Designing a minibinder for an SCP-2 sterol transfer family protein

A phenylalanine on one of the target's helices offers its aromatic ring to a binder, in a site that also includes a short stretch of strand and a methionine-bearing helix. The target is an SCP-2 sterol transfer family protein from Actinomycetota, or possibly one domain of it.

Target sequence: MEKYPFLSPEWIERVRDIRQAYSVQSDTPSVDVAIRMNQIVTDVPFGDSEVKIYIDSSEGFIDIELGELEDAEITIRIDYETAKSIFVDLDFQVAMTAFMAGKIRVTGDFTKLIALQSAFSPESLSPNEIVAKIKDLTS

Starting binder, 83 residues: GPERRAYIAQVYSYFLILMAIEDPEDAEELLRQFEDFIREKGLDAMEVYRRLKELVRKYGIDETREDVEMVLDRIRRLAREQQ

Computed backbone of the complex, before any changes:
């Protein structure tokens, strides 16, 4: 099975392929809260050491792409290894530790992040096929 | 019950995001919203305080850190108001 570095351009393309395949199978939104968010990922072990991605769920489906939104409601700054542990490994204990240690920085409309985080509590999220496929293709 | 668990999860969400906010004015606004949440949902502020102290201890966070201390002190004051 081929694996791609987290947040590499090819990784983004493979994640898009997965999202699009599941979008055809289901029109059910992944999250109730519409959000437009930029993430600045630092200490990336390749390229320019920094990757900007955006997450847009304003139309009921989650889009994740390289780049940034001019009208993002929230900006998050987080280092690469922490982001990988949270978003690929789904290690919620690492997520709590990172927040508490100040390794994640938030600016903008934090009230939307409160609503979003509550929707993604461990009891609200079940491992699903999309999450497993993304993890399997990530190095 | 399930409703109480959801409120406790949201308590942790408020606290975690407070630890991540860079702007002091935004942090103060979120802290006011957190206090309002505790009041509006009828939560026991002393229990909230104890749970947050336990969380801080569990994850090895320095309780003397100014942002942590400020939040804990605000919740303790709210607990005294409820008495």
């Amino acid at each position: 099975m081929e694996k791609y570095p987290f947040l590499s351009p090819e990784w983004i393309e493979r994640v898009r392929d997965i999202r699009q395949a599941y979008s055809v199978q289901s029109d059910t939104p992944s999250v109730d809260v519409a959000i437009r968010m930029n993430q600045i990922v630092t200490d990336v072990p390749f390229g320019d050491s920094e990757v900007k991605i955006y997450i847009d769920s304003s139309e009921g489906f989650i889009d994740i792409e390289l780049g940034e939104l001019e009208d993002a409601e929230i900006t998050i700054r987080i280092d690469y290894e922490t982001a990988k542990s949270i978003f690929v490994d789904l290690d919620f204990q690492v997520a709590m530790t990172a927040f508490m240690a100040g390794k994640i920085r938030v600016t903008g409309d934090f009230t939307k992040l409160i609503a979003l985080q509550s929707a993604f509590s461990p009891e609200s999220l079940s491992p699903n096929e999309i999450v497993a496929k993304i993890k399997d293709l990530t190095s | 019950g399930p409703e109480r668990r959801a409120y406790i999860a949201q308590v942790y969400s408020y606290f975690l995001i407070l630890m991540a906010i860079e702007d002091p004015e935004d942090a103060e606004e979120l802290l006011r919203q957190f206090e309002d949440f505790i009041r509006e949902k009828g939560l026991d502020a002393m229990e909230v305080y104890r749970r947050l102290k336990e969380l801080v201890r569990k994850y090895g966070i320095d309780e003397t850190r100014e942002d942590v201390e400020m939040v804990l002190d605000r919740i303790r004051r709210l607990a005294r108001e409820q008495q």

All structures and changes in binding here are computed, and none is confirmed by measurement. Each trial is compared with the parent sequence, meaning the best design so far. Mutations are always in the binder, and residues numbered above 83 belong to the target.

Trial 1. Would changing glutamine 10 to arginine hurt how this binder sticks to the target?

Prediction: No, likely no real effect. Gln10, on binder helix 1, only grazes target Ile114 and Ser118. Arginine rests against Ile114 and hydrogen-bonds to Ser118, but binder Tyr59 loses contact with target Gln93. The parent sequence stays.

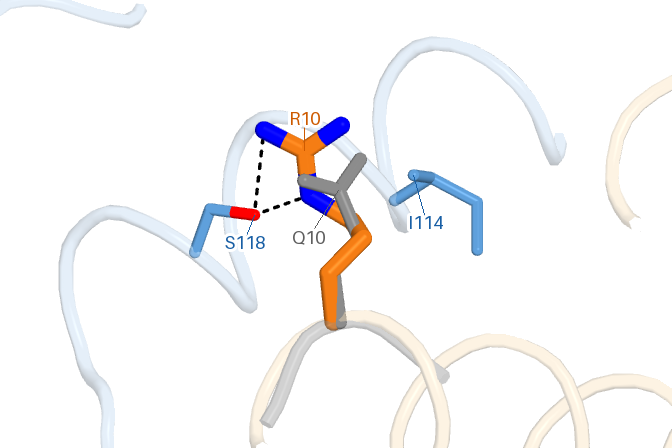
Glutamine 10 (old side chain, gray) to arginine (new, orange), with target Ile114 and Ser118 in blue. Only one of the repeated predictions is pictured each time, with dashes for its possible hydrogen bonds; the description keeps to bonds found in a majority of the models.

Trial 2. How would mutating alanine 20 to glycine change the interaction with the target?

Prediction: It would weaken it. Ala20, on helix 1, nestles against target Phe99 and Val106 and shares a backbone hydrogen bond with Val106. The glycine variant cannot be placed reliably and is dropped. Losing the methyl group plausibly costs both packing and helix stability.

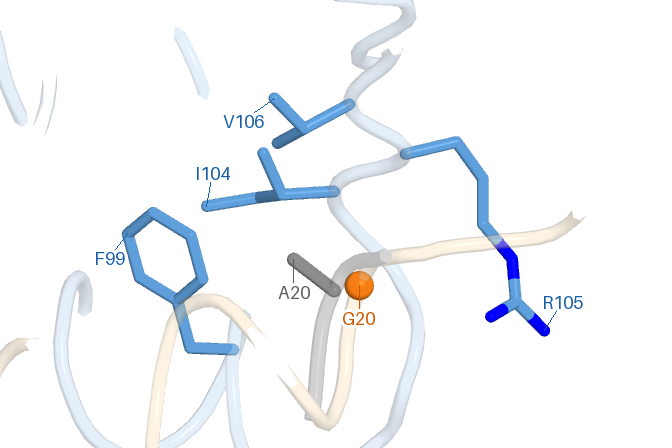
Alanine 20 to glycine, with target Phe99, Ile104, Arg105 and Val106.

Trial 3. Are tyrosine 14 to phenylalanine, alanine 20 to lysine and leucine 55 to phenylalanine together positive, negative or null for affinity?

Prediction: Strongly negative, most likely. In the parent sequence, Tyr14 on helix 1 meets target Ile114, and Leu55 on helix 3 meets Met96. The variant has no dependable binding position and is discarded. A long, charged lysine may not fit Ala20's hydrophobic niche, but no mutation can be blamed individually.

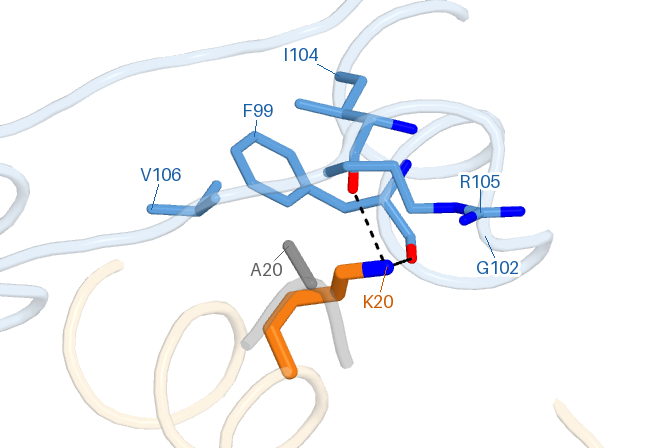
Alanine 20 to lysine, with target Phe99, Gly102, Ile104, Arg105 and Val106.

Trial 4. What does arginine 50 to glutamate do to complex formation?

Prediction: It should leave it about the same. Neither side chain at this helix 3 position keeps contact with the target, which may be why reversing the charge is tolerated. Binder Glu22 loses its backbone hydrogen bond to Val106 at no evident cost. The mutation is not kept.

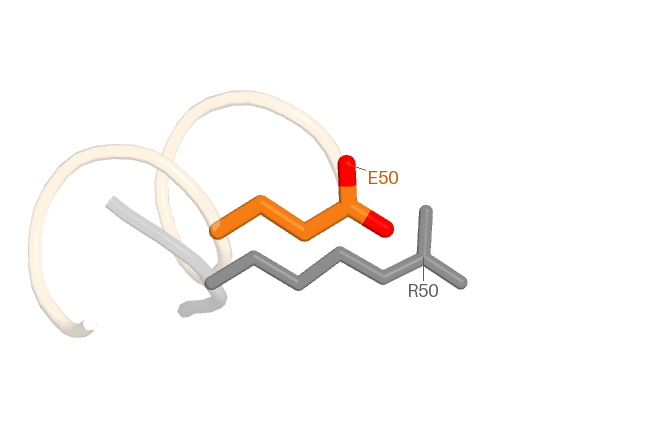
Arginine 50 to glutamate, with no target residue near enough to draw.

Trial 5. Would changing isoleucine 21 to leucine hurt binding?

Prediction: No, it should help, actually. In the loop after helix 1, Ile21 touches target Phe110, the site's helical phenylalanine. Leucine keeps that contact and adds Val106. Branching farther from the backbone seems to let it bridge the two hydrophobic residues. Leu21 enters the parent sequence.

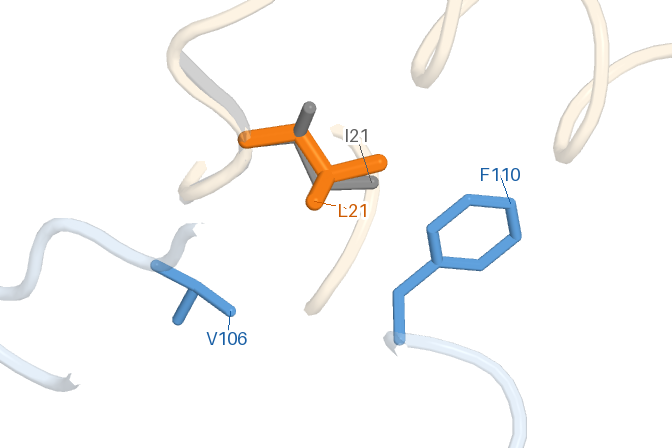
Isoleucine 21 to leucine, with target Val106 and Phe110.

Trial 6. How would glutamine 10 to arginine change the interaction with Leu21 in place?

Prediction: It would strengthen it. A glancing contact with target Ile114 becomes fuller packing, presumably through arginine's long carbon stem, while binder Ser13 eases off Gln117. The contacts do not explain why the same mutation is neutral in trial 1. Arg10 is carried forward.

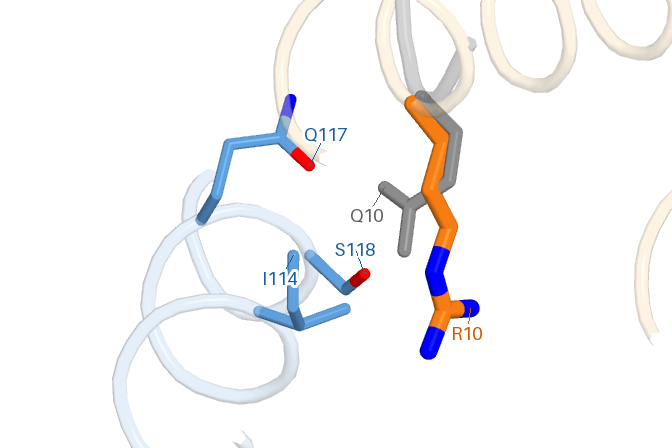
Glutamine 10 to arginine, with target Ile114, Gln117 and Ser118.

Trial 7. Are phenylalanine 15 to leucine and leucine 21 to valine together positive, negative or null for affinity?

Prediction: Strongly negative, most likely. Phe15 on helix 1 brushes target Met100, while Leu21 spans Val106 and Phe110. No trustworthy complex emerges for the variant, so it is dropped. Both replacements are smaller, and either could leave a gap.

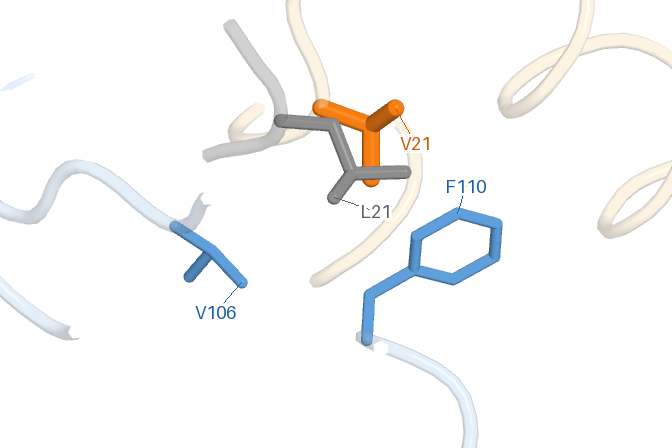
Leucine 21 to valine, with target Val106 and Phe110.

Trial 8. What do serine 13 to arginine, tyrosine 14 to isoleucine and leucine 21 to methionine do to complex formation?

Prediction: Complex formation is expected to be disfavored. On helix 1, Arg13 lies against target Gln117 and Ser121, where serine only skims Ile114 and Gln117. However, position 14 loses Ile114, and Met21 gives up Val106 while keeping Phe110 and adding a backbone hydrogen bond to Arg105. The lost hydrophobic packing may outweigh the gains. The parent sequence stays.

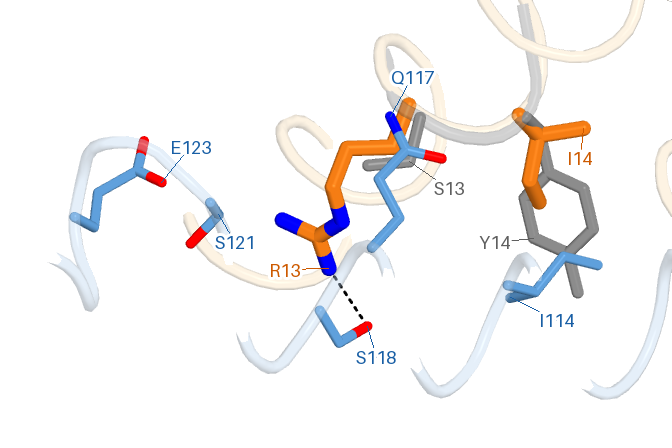
Serine 13 to arginine and tyrosine 14 to isoleucine, with target Ile114, Gln117, Ser118, Ser121 and Glu123.

Trial 9. Would alanine 20 to glycine hurt binding in the current parent sequence?

Prediction: Yes, it is predicted to hurt badly. Glycine keeps the backbone hydrogen bond with target Val106 but loses the packing against Phe99 and Val106, pointing to the methyl group's value. Binder Ser13 gains contact with Gln117, apparently too little to compensate. Ala20 stays.

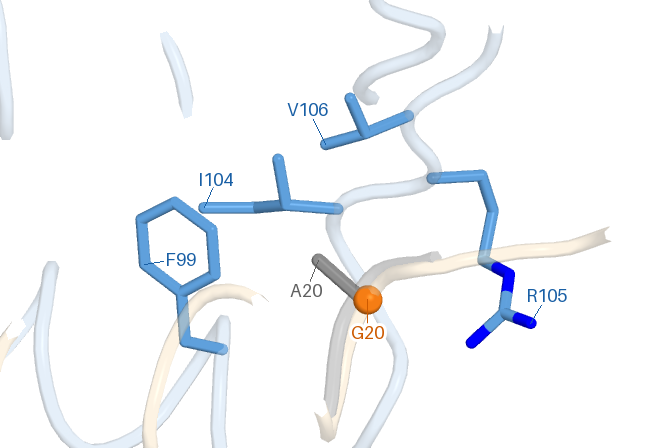
Alanine 20 to glycine, with target Phe99, Ile104, Arg105 and Val106.

Trial 10. How would aspartate 26 to leucine change the interaction?

Prediction: It would weaken it greatly. Asp26, on helix 2, lies against target Phe110. Leucine might seem a natural partner for that ring, yet the variant cannot be positioned with confidence. Aspartate can stabilize the start of a helix and may do so here. It is retained.

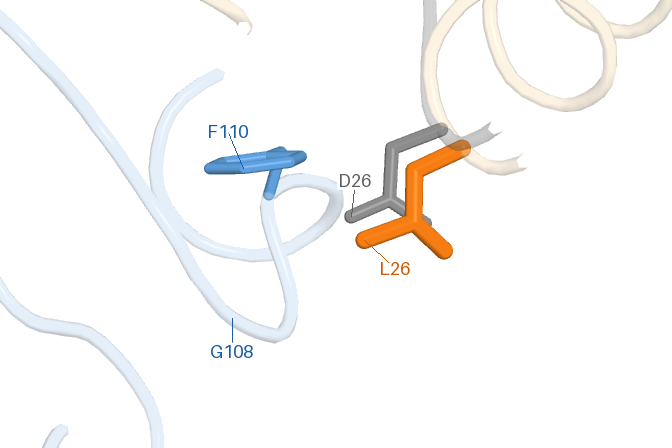
Aspartate 26 to leucine, with target Gly108 and Phe110.

Trial 11. Is aspartate 26 to alanine positive, negative or null for affinity?

Prediction: Negative, most likely. Alanine still touches target Phe110, suggesting that aspartate's carboxylate supplies something beyond that contact. The parent sequence stays.

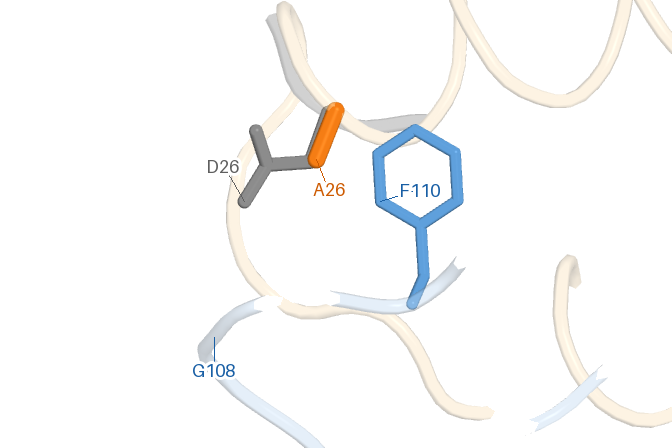
Aspartate 26 to alanine, with target Gly108 and Phe110.

Trial 12. What do glutamate 22 to aspartate and aspartate 26 to leucine do to complex formation?

Prediction: Complex formation is expected to be strongly disfavored. Loop residue Glu22 lies along target Arg105 and Thr107, with a backbone hydrogen bond to Val106. Asp22 trades these for a salt bridge to Arg105, and Leu26 still meets Phe110. Leu26 is the likelier cause, since it is very damaging alone in trial 10. The pair is discarded.

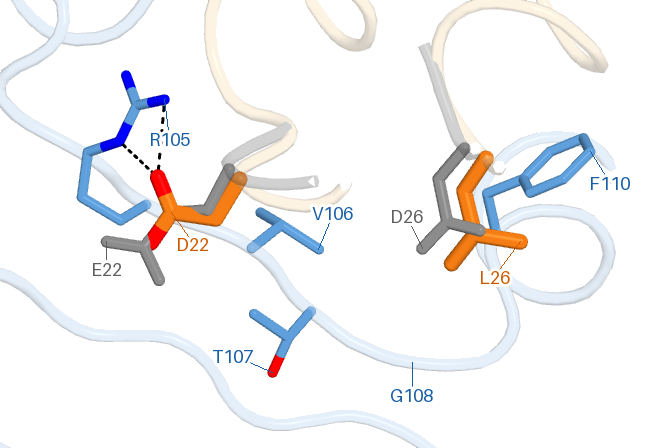
Glutamate 22 to aspartate and aspartate 26 to leucine, with target Arg105, Val106, Thr107 and Phe110.

Trial 13. Would serine 13 to alanine with glutamate 22 to aspartate hurt binding?

Prediction: No, they should help. Ala13, like serine, only skims target Ile114 and Gln117, while Asp22 again exchanges glutamate's contacts for the Arg105 salt bridge. New hydrogen bonds link the binder's Ala20 backbone to Arg105 and its Gln33 to Thr111. Charge pairing and alanine's preference for helices could each contribute. Both mutations enter the parent sequence.

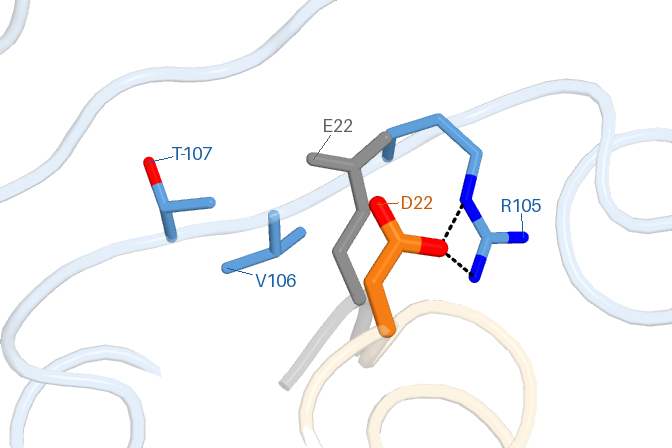
Glutamate 22 to aspartate, with target Arg105, Val106 and Thr107.

Trial 14. How would alanine 20 to glycine change the interaction in this parent sequence?

Prediction: It would weaken it. Position 20 keeps its backbone hydrogen bonds to target Arg105 and Val106 but stops packing against Phe99 and Val106, the probable cause. Binder Leu21 also loses a backbone hydrogen bond to Arg105, although Ala13 and Gln33 settle against Gln117 and Thr111, respectively. Ala20 stays.

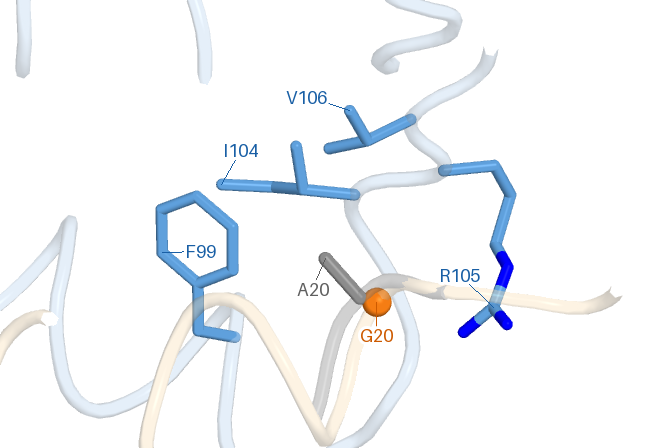
Alanine 20 to glycine, with target Phe99, Ile104, Arg105 and Val106.

Trial 15. Is glutamate 29 to arginine positive, negative or null for affinity?

Prediction: Negative, most likely. Glu29, on helix 2, leans on target Phe110, whereas arginine hardly touches it, and binder Gln33 loses its hydrogen bond to Thr111. The mutation may unsettle how this helix sits, and it is not kept.

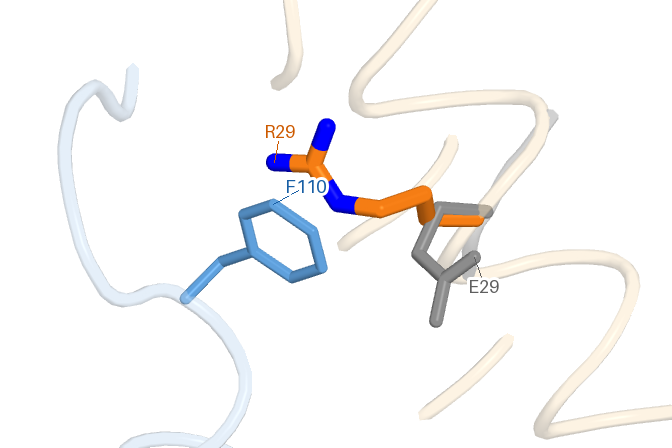
Glutamate 29 to arginine, with target Phe110.

Trial 16. What does aspartate 26 to glutamate do to complex formation?

Prediction: Complex formation is expected to be strongly disfavored. Glutamate preserves the charge and the contact with target Phe110. However, binder Glu29 parts from Phe110, Gln33 loses its hydrogen bond to Thr111, and Leu55 parts from Met100. Taken with the leucine and alanine results, this suggests that position 26 needs both shortness and a carboxylate. Asp26 stays.

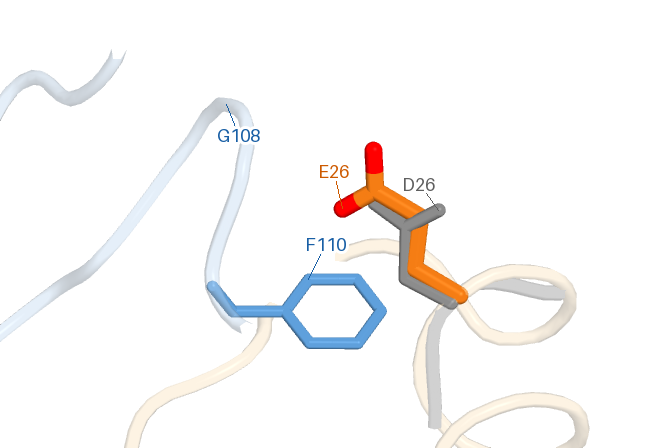
Aspartate 26 to glutamate, with target Gly108 and Phe110.

Trial 17. Would arginine 10 to glutamine, isoleucine 61 to alanine and valine 68 to alanine together hurt binding?

Prediction: No, they should help. Gln10 keeps target Ile114 but gives up arginine's packing and hydrogen bonds with Gln117. Loop position 61 shifts from Met100 to Ala101, and Ala68 on helix 4 grazes Met100, where valine has no lasting contact. Binder Glu63 now meets Ala101, and Thr64 rests on Met100 and hydrogen-bonds to its backbone, a bond that Arg65 loses. Leu16 also leaves Met100, and Tyr59 leaves Thr97. Smaller side chains may let the loop reseat, though no mutation is tested alone. All three are kept.

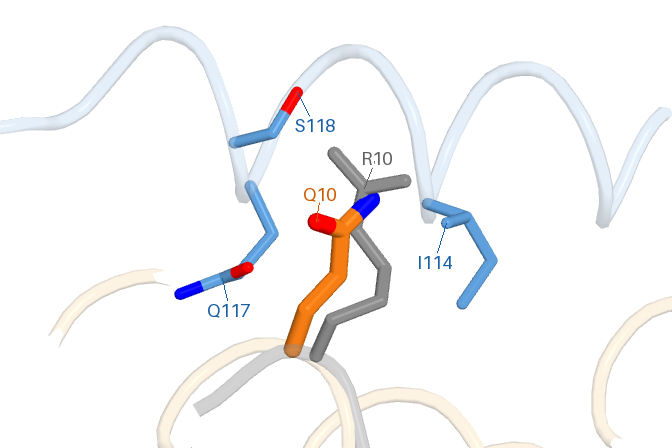
Arginine 10 to glutamine, with target Ile114, Gln117 and Ser118.

Trial 17 gives the best design overall, predicted to bind far better than the start. It carries Ala13, Leu21, Asp22, Ala61 and Ala68, with position 10 back at glutamine.

Final sequence: GPERRAYIAQVYAYFLILMALDDPEDAEELLRQFEDFIREKGLDAMEVYRRLKELVRKYGADETREDAEMVLDRIRRLAREQQ

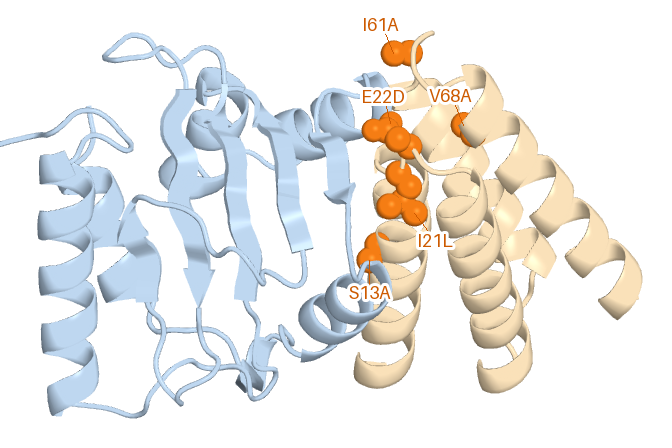
The final complex, with the target pale blue, the binder pale orange and side chains that differ from the start as orange spheres.

The predictions favor a binder that surrounds target Phe110 and fits closely along the neighboring strand. That means a small alanine at binder position 20 against Phe99 and Val106, leucine at 21 bridging Val106 and Phe110, and aspartate at 26 and glutamate at 29 beside the ring. With support only from combined mutations, they also favor aspartate at 22 facing Arg105, tyrosine at 14 over Ile114, and small side chains at 61 and 68 near Met100 and Ala101. They argue against glycine at 20, arginine at 29, and leucine, alanine or even glutamate at 26.